Substitution analysis of a minibinder against a DUF4252 domain-containing protein

Target, a DUF4252 domain-containing protein from Bacteroidales: MINTMRLKQLYTILLLCCVNICFAQNKLFDKYADMDDVTSVYISKKMFQMMPVMETAGLNLANLKGKIESLQILTTQKADLRERMRGEFKALIGKDHEELMRVKDGKTKANFYVKQQGELIQELIMIADMDDGSFSVMQLLGRFTLQDVQEITSEINK

Starting minibinder, 85 residues: DERELYKLPLKKLREKMERAKKGEFDPFITVEHEGMRIEFEIHLGSGEDEDEDESPEERKERVLAIYRLAGLAAGPYFMHRELQQ

The site combined an exposed strand edge with a largely hydrophobic surface. Binder strand 2 and the following loop paired through backbone hydrogen bonds with the target between Glu99 and Lys104. Binder helix 2 laid Leu69, Leu72, Ala73 and Tyr77 against target side chains including Phe112, Leu124, Met126 and Leu146, while its far end reached the target's acidic Asp105 and Asp132. All structures and effects on binding were computed, and none was measured.

The Met36→Arg candidate was predicted to bind far more tightly than the starting design. On binder strand 2, methionine had made no lasting contact with the target, whereas arginine formed a salt bridge with target Asp105. Pairing a long cationic side chain with this carboxylate probably drove the gain, although other contacts also shifted: binder Glu41 acquired a salt bridge with target Arg102, and binder Leu44 lost contact with target Glu98 and Glu99. This candidate became the running best.

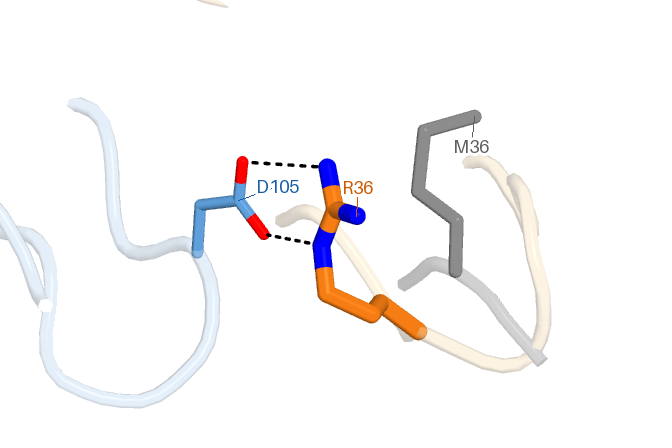
Met36→Arg beside target Asp105, with the old side chain in gray, the new one in orange and the target residue in blue. These views use one predicted model apiece and draw its polar contacts as dashes; the text goes by what most predictions agree on, which may be fewer bonds.

Arg81→Asn, compared with the running best, produced looser predicted binding and was dropped. From helix 2, arginine had formed salt bridges with target Asp105 and Asp131 and a hydrogen bond to target Thr108. Asparagine only grazed target Met130, and binder Gln84 also lost its hold on target Asp132. The short, neutral amide apparently could not span this acidic patch or complement its charge.

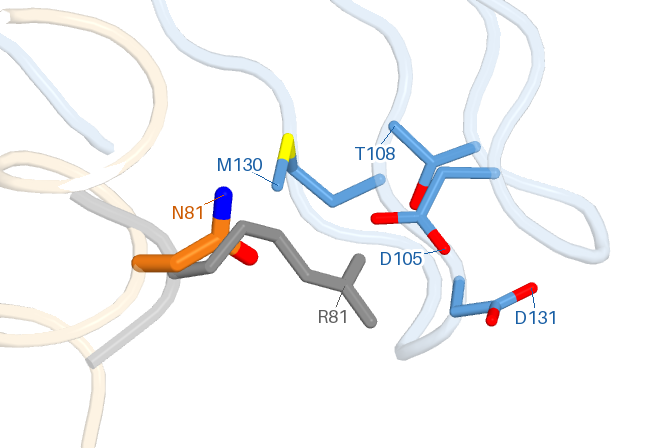
Arg81→Asn with target Asp105, Thr108, Met130 and Asp131.

Taken on its own, Pro76→Leu appeared binding-neutral in the model and was not kept. This helix 2 position exchanged packing against target Met138 for packing against target Leu59. Binder Leu72 and Tyr77 gained hydrophobic contacts, but the salt bridge from binder Glu41 to target Arg102 was among those that disappeared. In this background, the gains and losses may have cancelled.

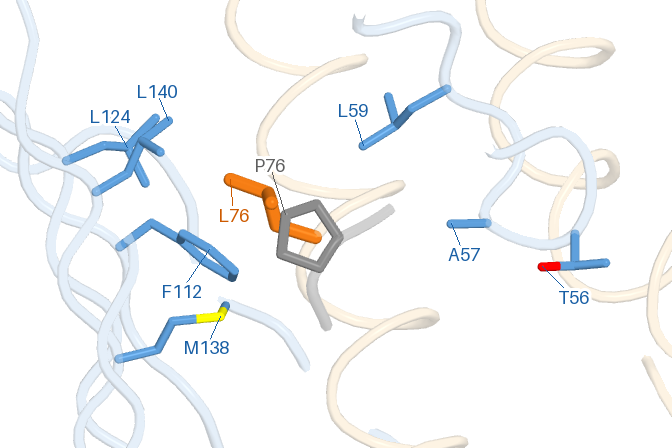
Pro76→Leu among target residues including Leu59, Phe112, Leu124 and Met138.

According to the model, Met79→Gly likely diminished binding, so methionine stayed. Its side chain had rested against target Leu71, whereas glycine made no persistent contact, and the binder shifted on the target. Binder Leu10, Ala73 and His80 parted from target Ile156, Leu124 and Met130, respectively, while other contacts formed. Removing a hydrophobic support may explain the loss, as may placing flexible glycine within helix 2.

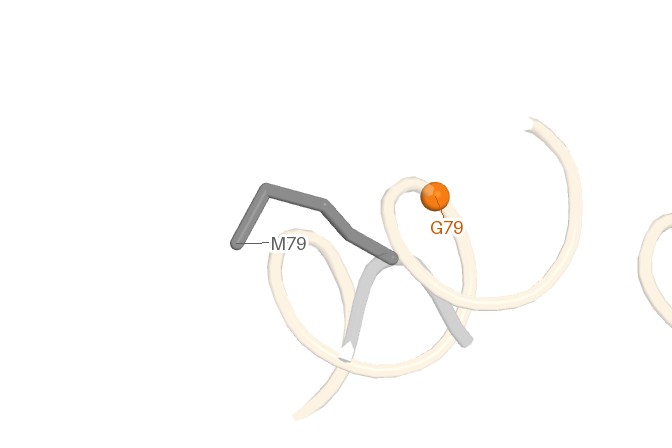
Met79→Gly, with the previous binder superimposed on the new pose and no target residue near enough to draw.

The computed outcome for His80→Met, relative to the running best, was a wash. Histidine, on helix 2, had packed against target Ile73, Met130, Ser136 and Met138 and hydrogen-bonded to the serine. Methionine instead settled against target Met126 and Met130. That nonpolar packing may have compensated for the lost hydrogen bond, but histidine was retained.

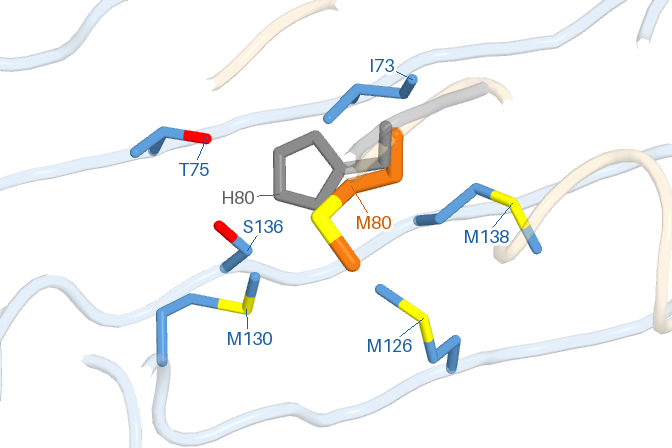
His80→Met with target Ile73, Met126, Met130, Ser136 and Met138.

With Arg81→Lys, the binder was expected to bind equally well, and the running best stood. Lysine preserved the salt bridges to target Asp105 and Asp131 and the hydrogen bond to target Thr108, and it also lay against target Met130. Set beside the asparagine result, this suggested that the position needed reach and positive charge, which either basic residue could supply.

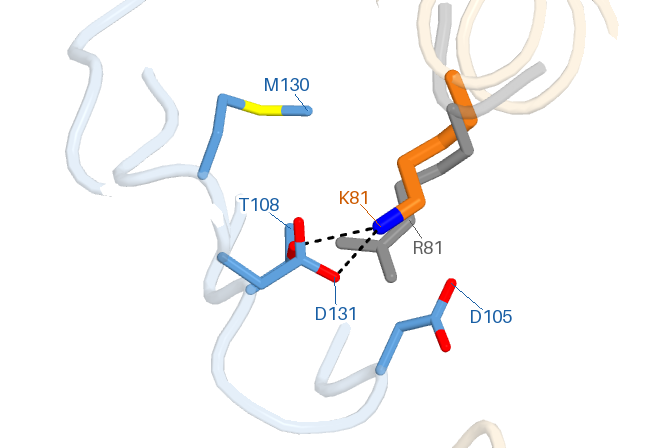
Arg81→Lys with target Asp105, Thr108, Met130 and Asp131.

The Pro9→Phe candidate was predicted to bind more tightly than the running best and replaced it. Neither side chain at this helix 1 position touched the target consistently. Elsewhere, binder Tyr77 gained packing against target Ala110 and binder Gln84 lost packing against target Asp132, which hardly explained the result. An indirect effect was possible, since proline lacks the backbone amide hydrogen used in helical bonding and constrains the chain around it.

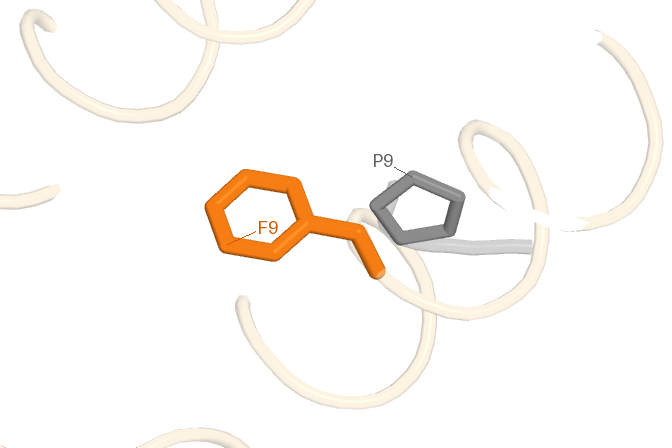
Pro9→Phe, with no target residue near enough to draw.

Ile38→Val produced modelled binding equivalent to that of the running best and was not adopted. Both side chains packed against target Asp105 from strand 2. Both are also β-branched and well suited to strands, so the extra methyl group of isoleucine seemed dispensable.

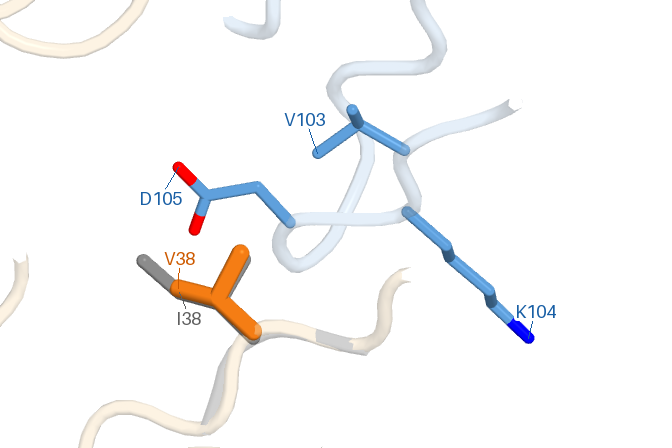
Ile38→Val beside target Val103, Lys104 and Asp105.

By itself, Gly75→Ala appeared to leave predicted binding unchanged, and glycine remained. The added methyl group on helix 2 turned a glancing touch with target Leu59 into fuller packing, while binder Tyr77 lost contact with target Ala110. Alanine generally favors helices, but no net benefit emerged here.

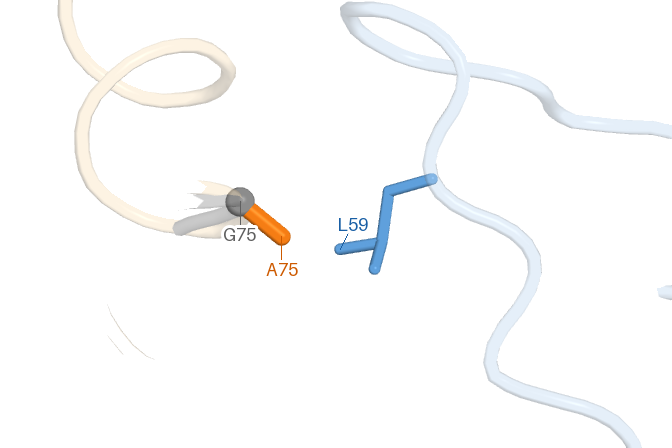
Gly75→Ala beside target Leu59.

The model indicated that Leu72→Ile likely had no effect on binding, and it was set aside. Leucine had extended from helix 2 to target Phe144 and Val149. Isoleucine kept the valine contact and traded the phenylalanine for target Ile152, suggesting that this hydrophobic patch accommodated either branching pattern.

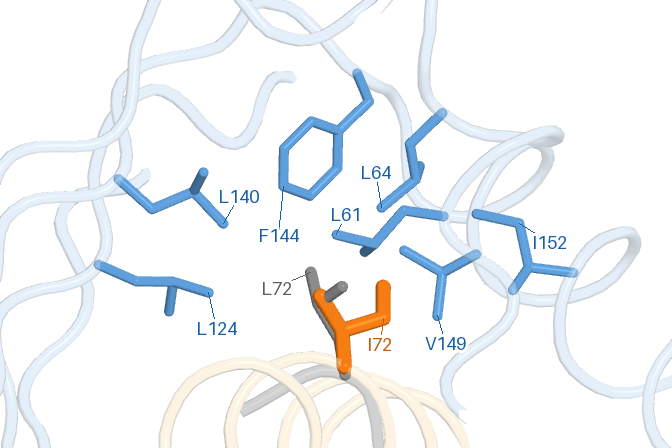
Leu72→Ile among target residues including Leu124, Phe144, Val149 and Ile152.

For Gln84→Met, the predicted outcome against the running best was neither a gain nor a loss, so glutamine was kept. Near the end of helix 2, it had hydrogen-bonded to target Asp131 and Asp132, whereas methionine packed against target Ile73 and Thr75. With both polar and nonpolar partners within reach, one kind of contact apparently stood in for the other.

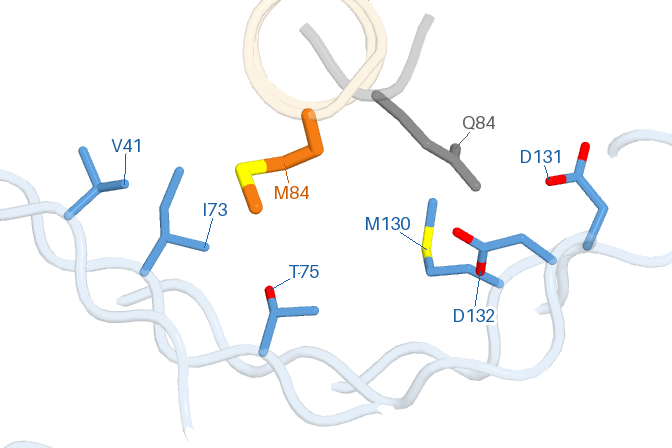
Gln84→Met with target Ile73, Thr75, Asp131 and Asp132.

When Pro76→Leu was made in the running best that now carried Phe9, the binder was expected to bind better, and the substitution was carried forward. Leucine retained the contacts that proline made here with target Leu59 and Met138 and added target Leu124, while binder Met79 also reached target Met138. The larger side chain plausibly covered this hydrophobic surface more fully and may have regularized helix 2. Before Pro9→Phe, the same substitution had merely exchanged contacts and was neutral, so its value seemed to depend on the background.

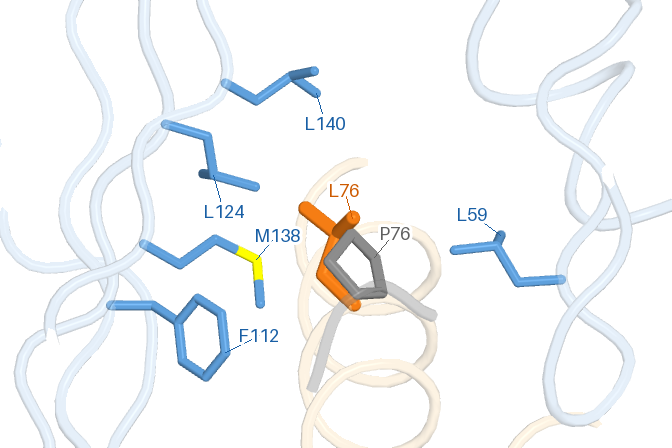
Pro76→Leu with target Leu59, Phe112, Leu124, Met138 and Leu140.

Compared with this new running best, Glu82→Leu gave equivalent computed binding and was not retained. Glutamate, on helix 2, had lain against the target loop at Thr56 and Ala57 and hydrogen-bonded to the alanine's backbone. Leucine kept only the packing against that alanine. New contacts from binder Arg14 and Met17 to target Thr153 may have made up the difference.

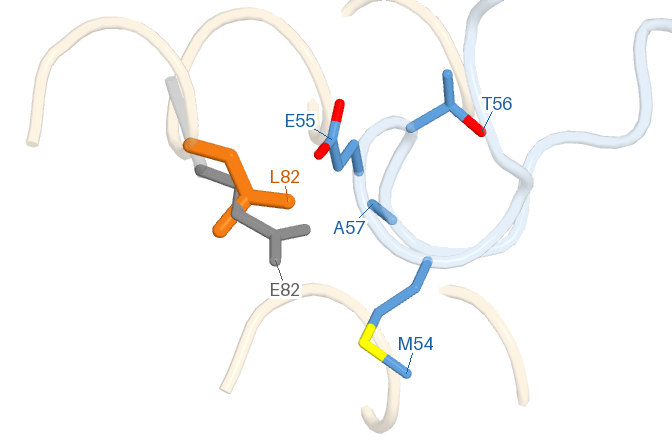
Glu82→Leu beside target Met54, Glu55, Thr56 and Ala57.

Considered alone, Glu39→Asp appeared neutral for predicted binding, and glutamate stayed. Either residue joined strand 2 to target Lys104 through a backbone-to-backbone hydrogen bond, which presumably made side-chain length unimportant.

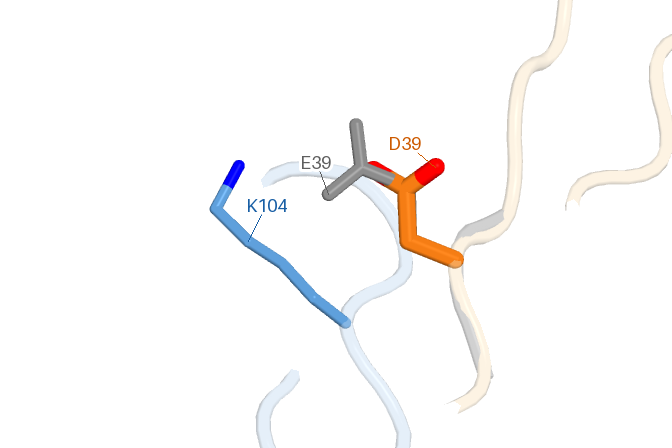
Glu39→Asp beside target Lys104.

Judging from the model, His43→Asn likely left binding as it was, and the running best was unchanged. In the loop after strand 2, histidine had packed against target Glu99 and Leu100 and shared a backbone hydrogen bond with the leucine. Asparagine preserved the interactions with target Leu100 and replaced the packing against target Glu99 with a hydrogen bond to its backbone, apparently an even exchange.

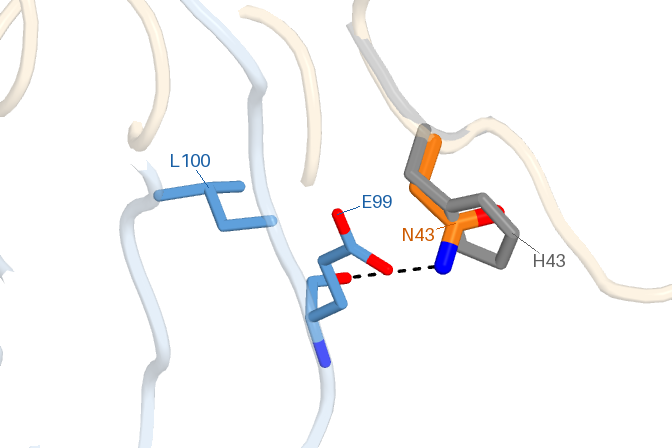
His43→Asn beside target Glu99 and Leu100.

The predicted outcome for Ala70→Tyr, with the running best as reference, was a loss, and alanine was kept. From helix 2, it had only brushed target Leu100 and Met101. Tyrosine packed against the leucine, but binder Ile42 lost contact with target Met101, which now met binder Ala73. The bulky ring may have crowded the region where binder strand 2 joined the target, outweighing the contacts gained.

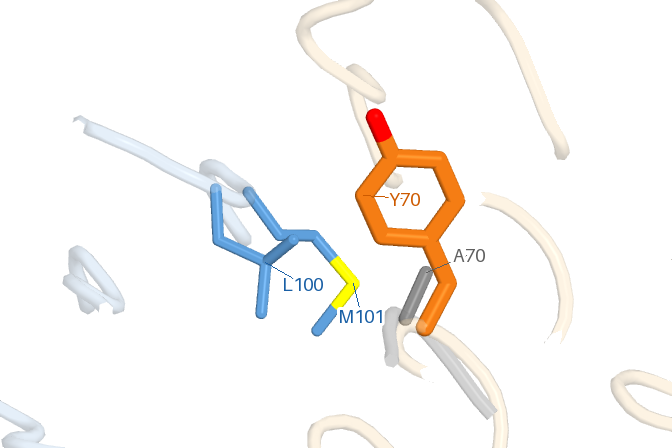
Ala70→Tyr beside target Leu100 and Met101.

With His43→Ile, the binder was predicted to bind as well as before, and the substitution was not taken up. Isoleucine reproduced the packing of histidine against target Glu99 and Leu100 and added target Arg102. Histidine, asparagine and isoleucine all maintained the backbone hydrogen bond with target Leu100, suggesting that the main chain mattered most here.

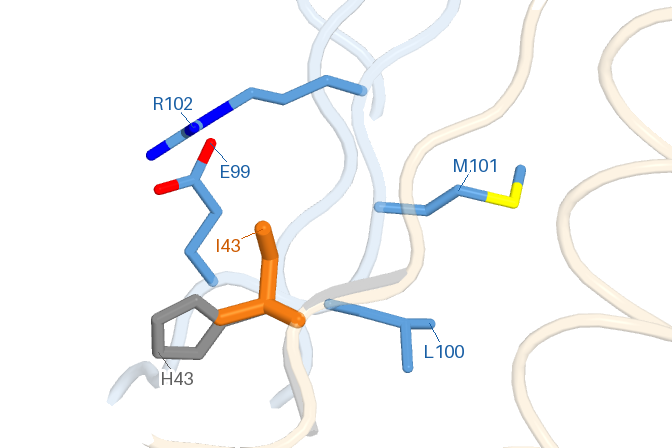
His43→Ile with target Glu99, Leu100, Met101 and Arg102.

The best design overall carried Met36→Arg + Pro9→Phe + Pro76→Leu. It was predicted to bind far better than the starting design, and its interface was modelled with confidence.

Final sequence: DERELYKLFLKKLREKMERAKKGEFDPFITVEHEGRRIEFEIHLGSGEDEDEDESPEERKERVLAIYRLAGLAAGLYFMHRELQQ

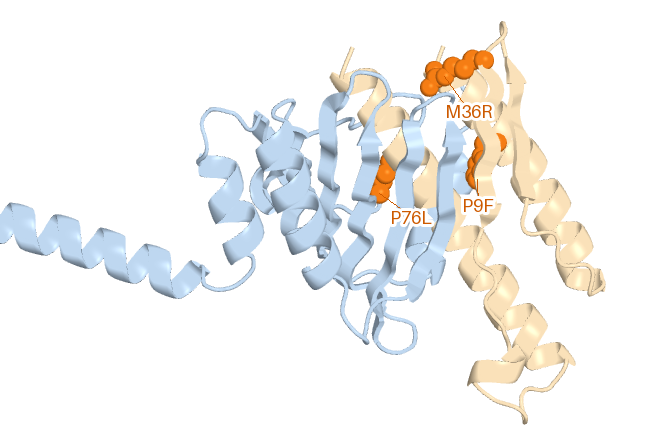
The final complex, with the target in pale blue, the binder in pale orange and the side chains introduced by Met36→Arg + Pro9→Phe + Pro76→Leu as orange spheres.

Overall, the predictions favored long, positively charged side chains facing the target's acidic patch: arginine at binder position 36 for target Asp105, and arginine or lysine at position 81 for target Asp105 and Asp131. They also favored a hydrophobic face on binder helix 2, with leucine or isoleucine at 72, methionine at 79 and, once phenylalanine had replaced proline at position 9, leucine at 76. Binder Leu69, Ala73 and Tyr77 completed that face but were never varied. Binder residues 39, 41 and 43 held the target's strand edge through their backbones, and positions 38, 39, 43, 75, 80, 82 and 84 tolerated the alternatives tried. The predictions argued against a short, neutral residue at 81, glycine at 79 and a bulky aromatic in place of the small Ala70.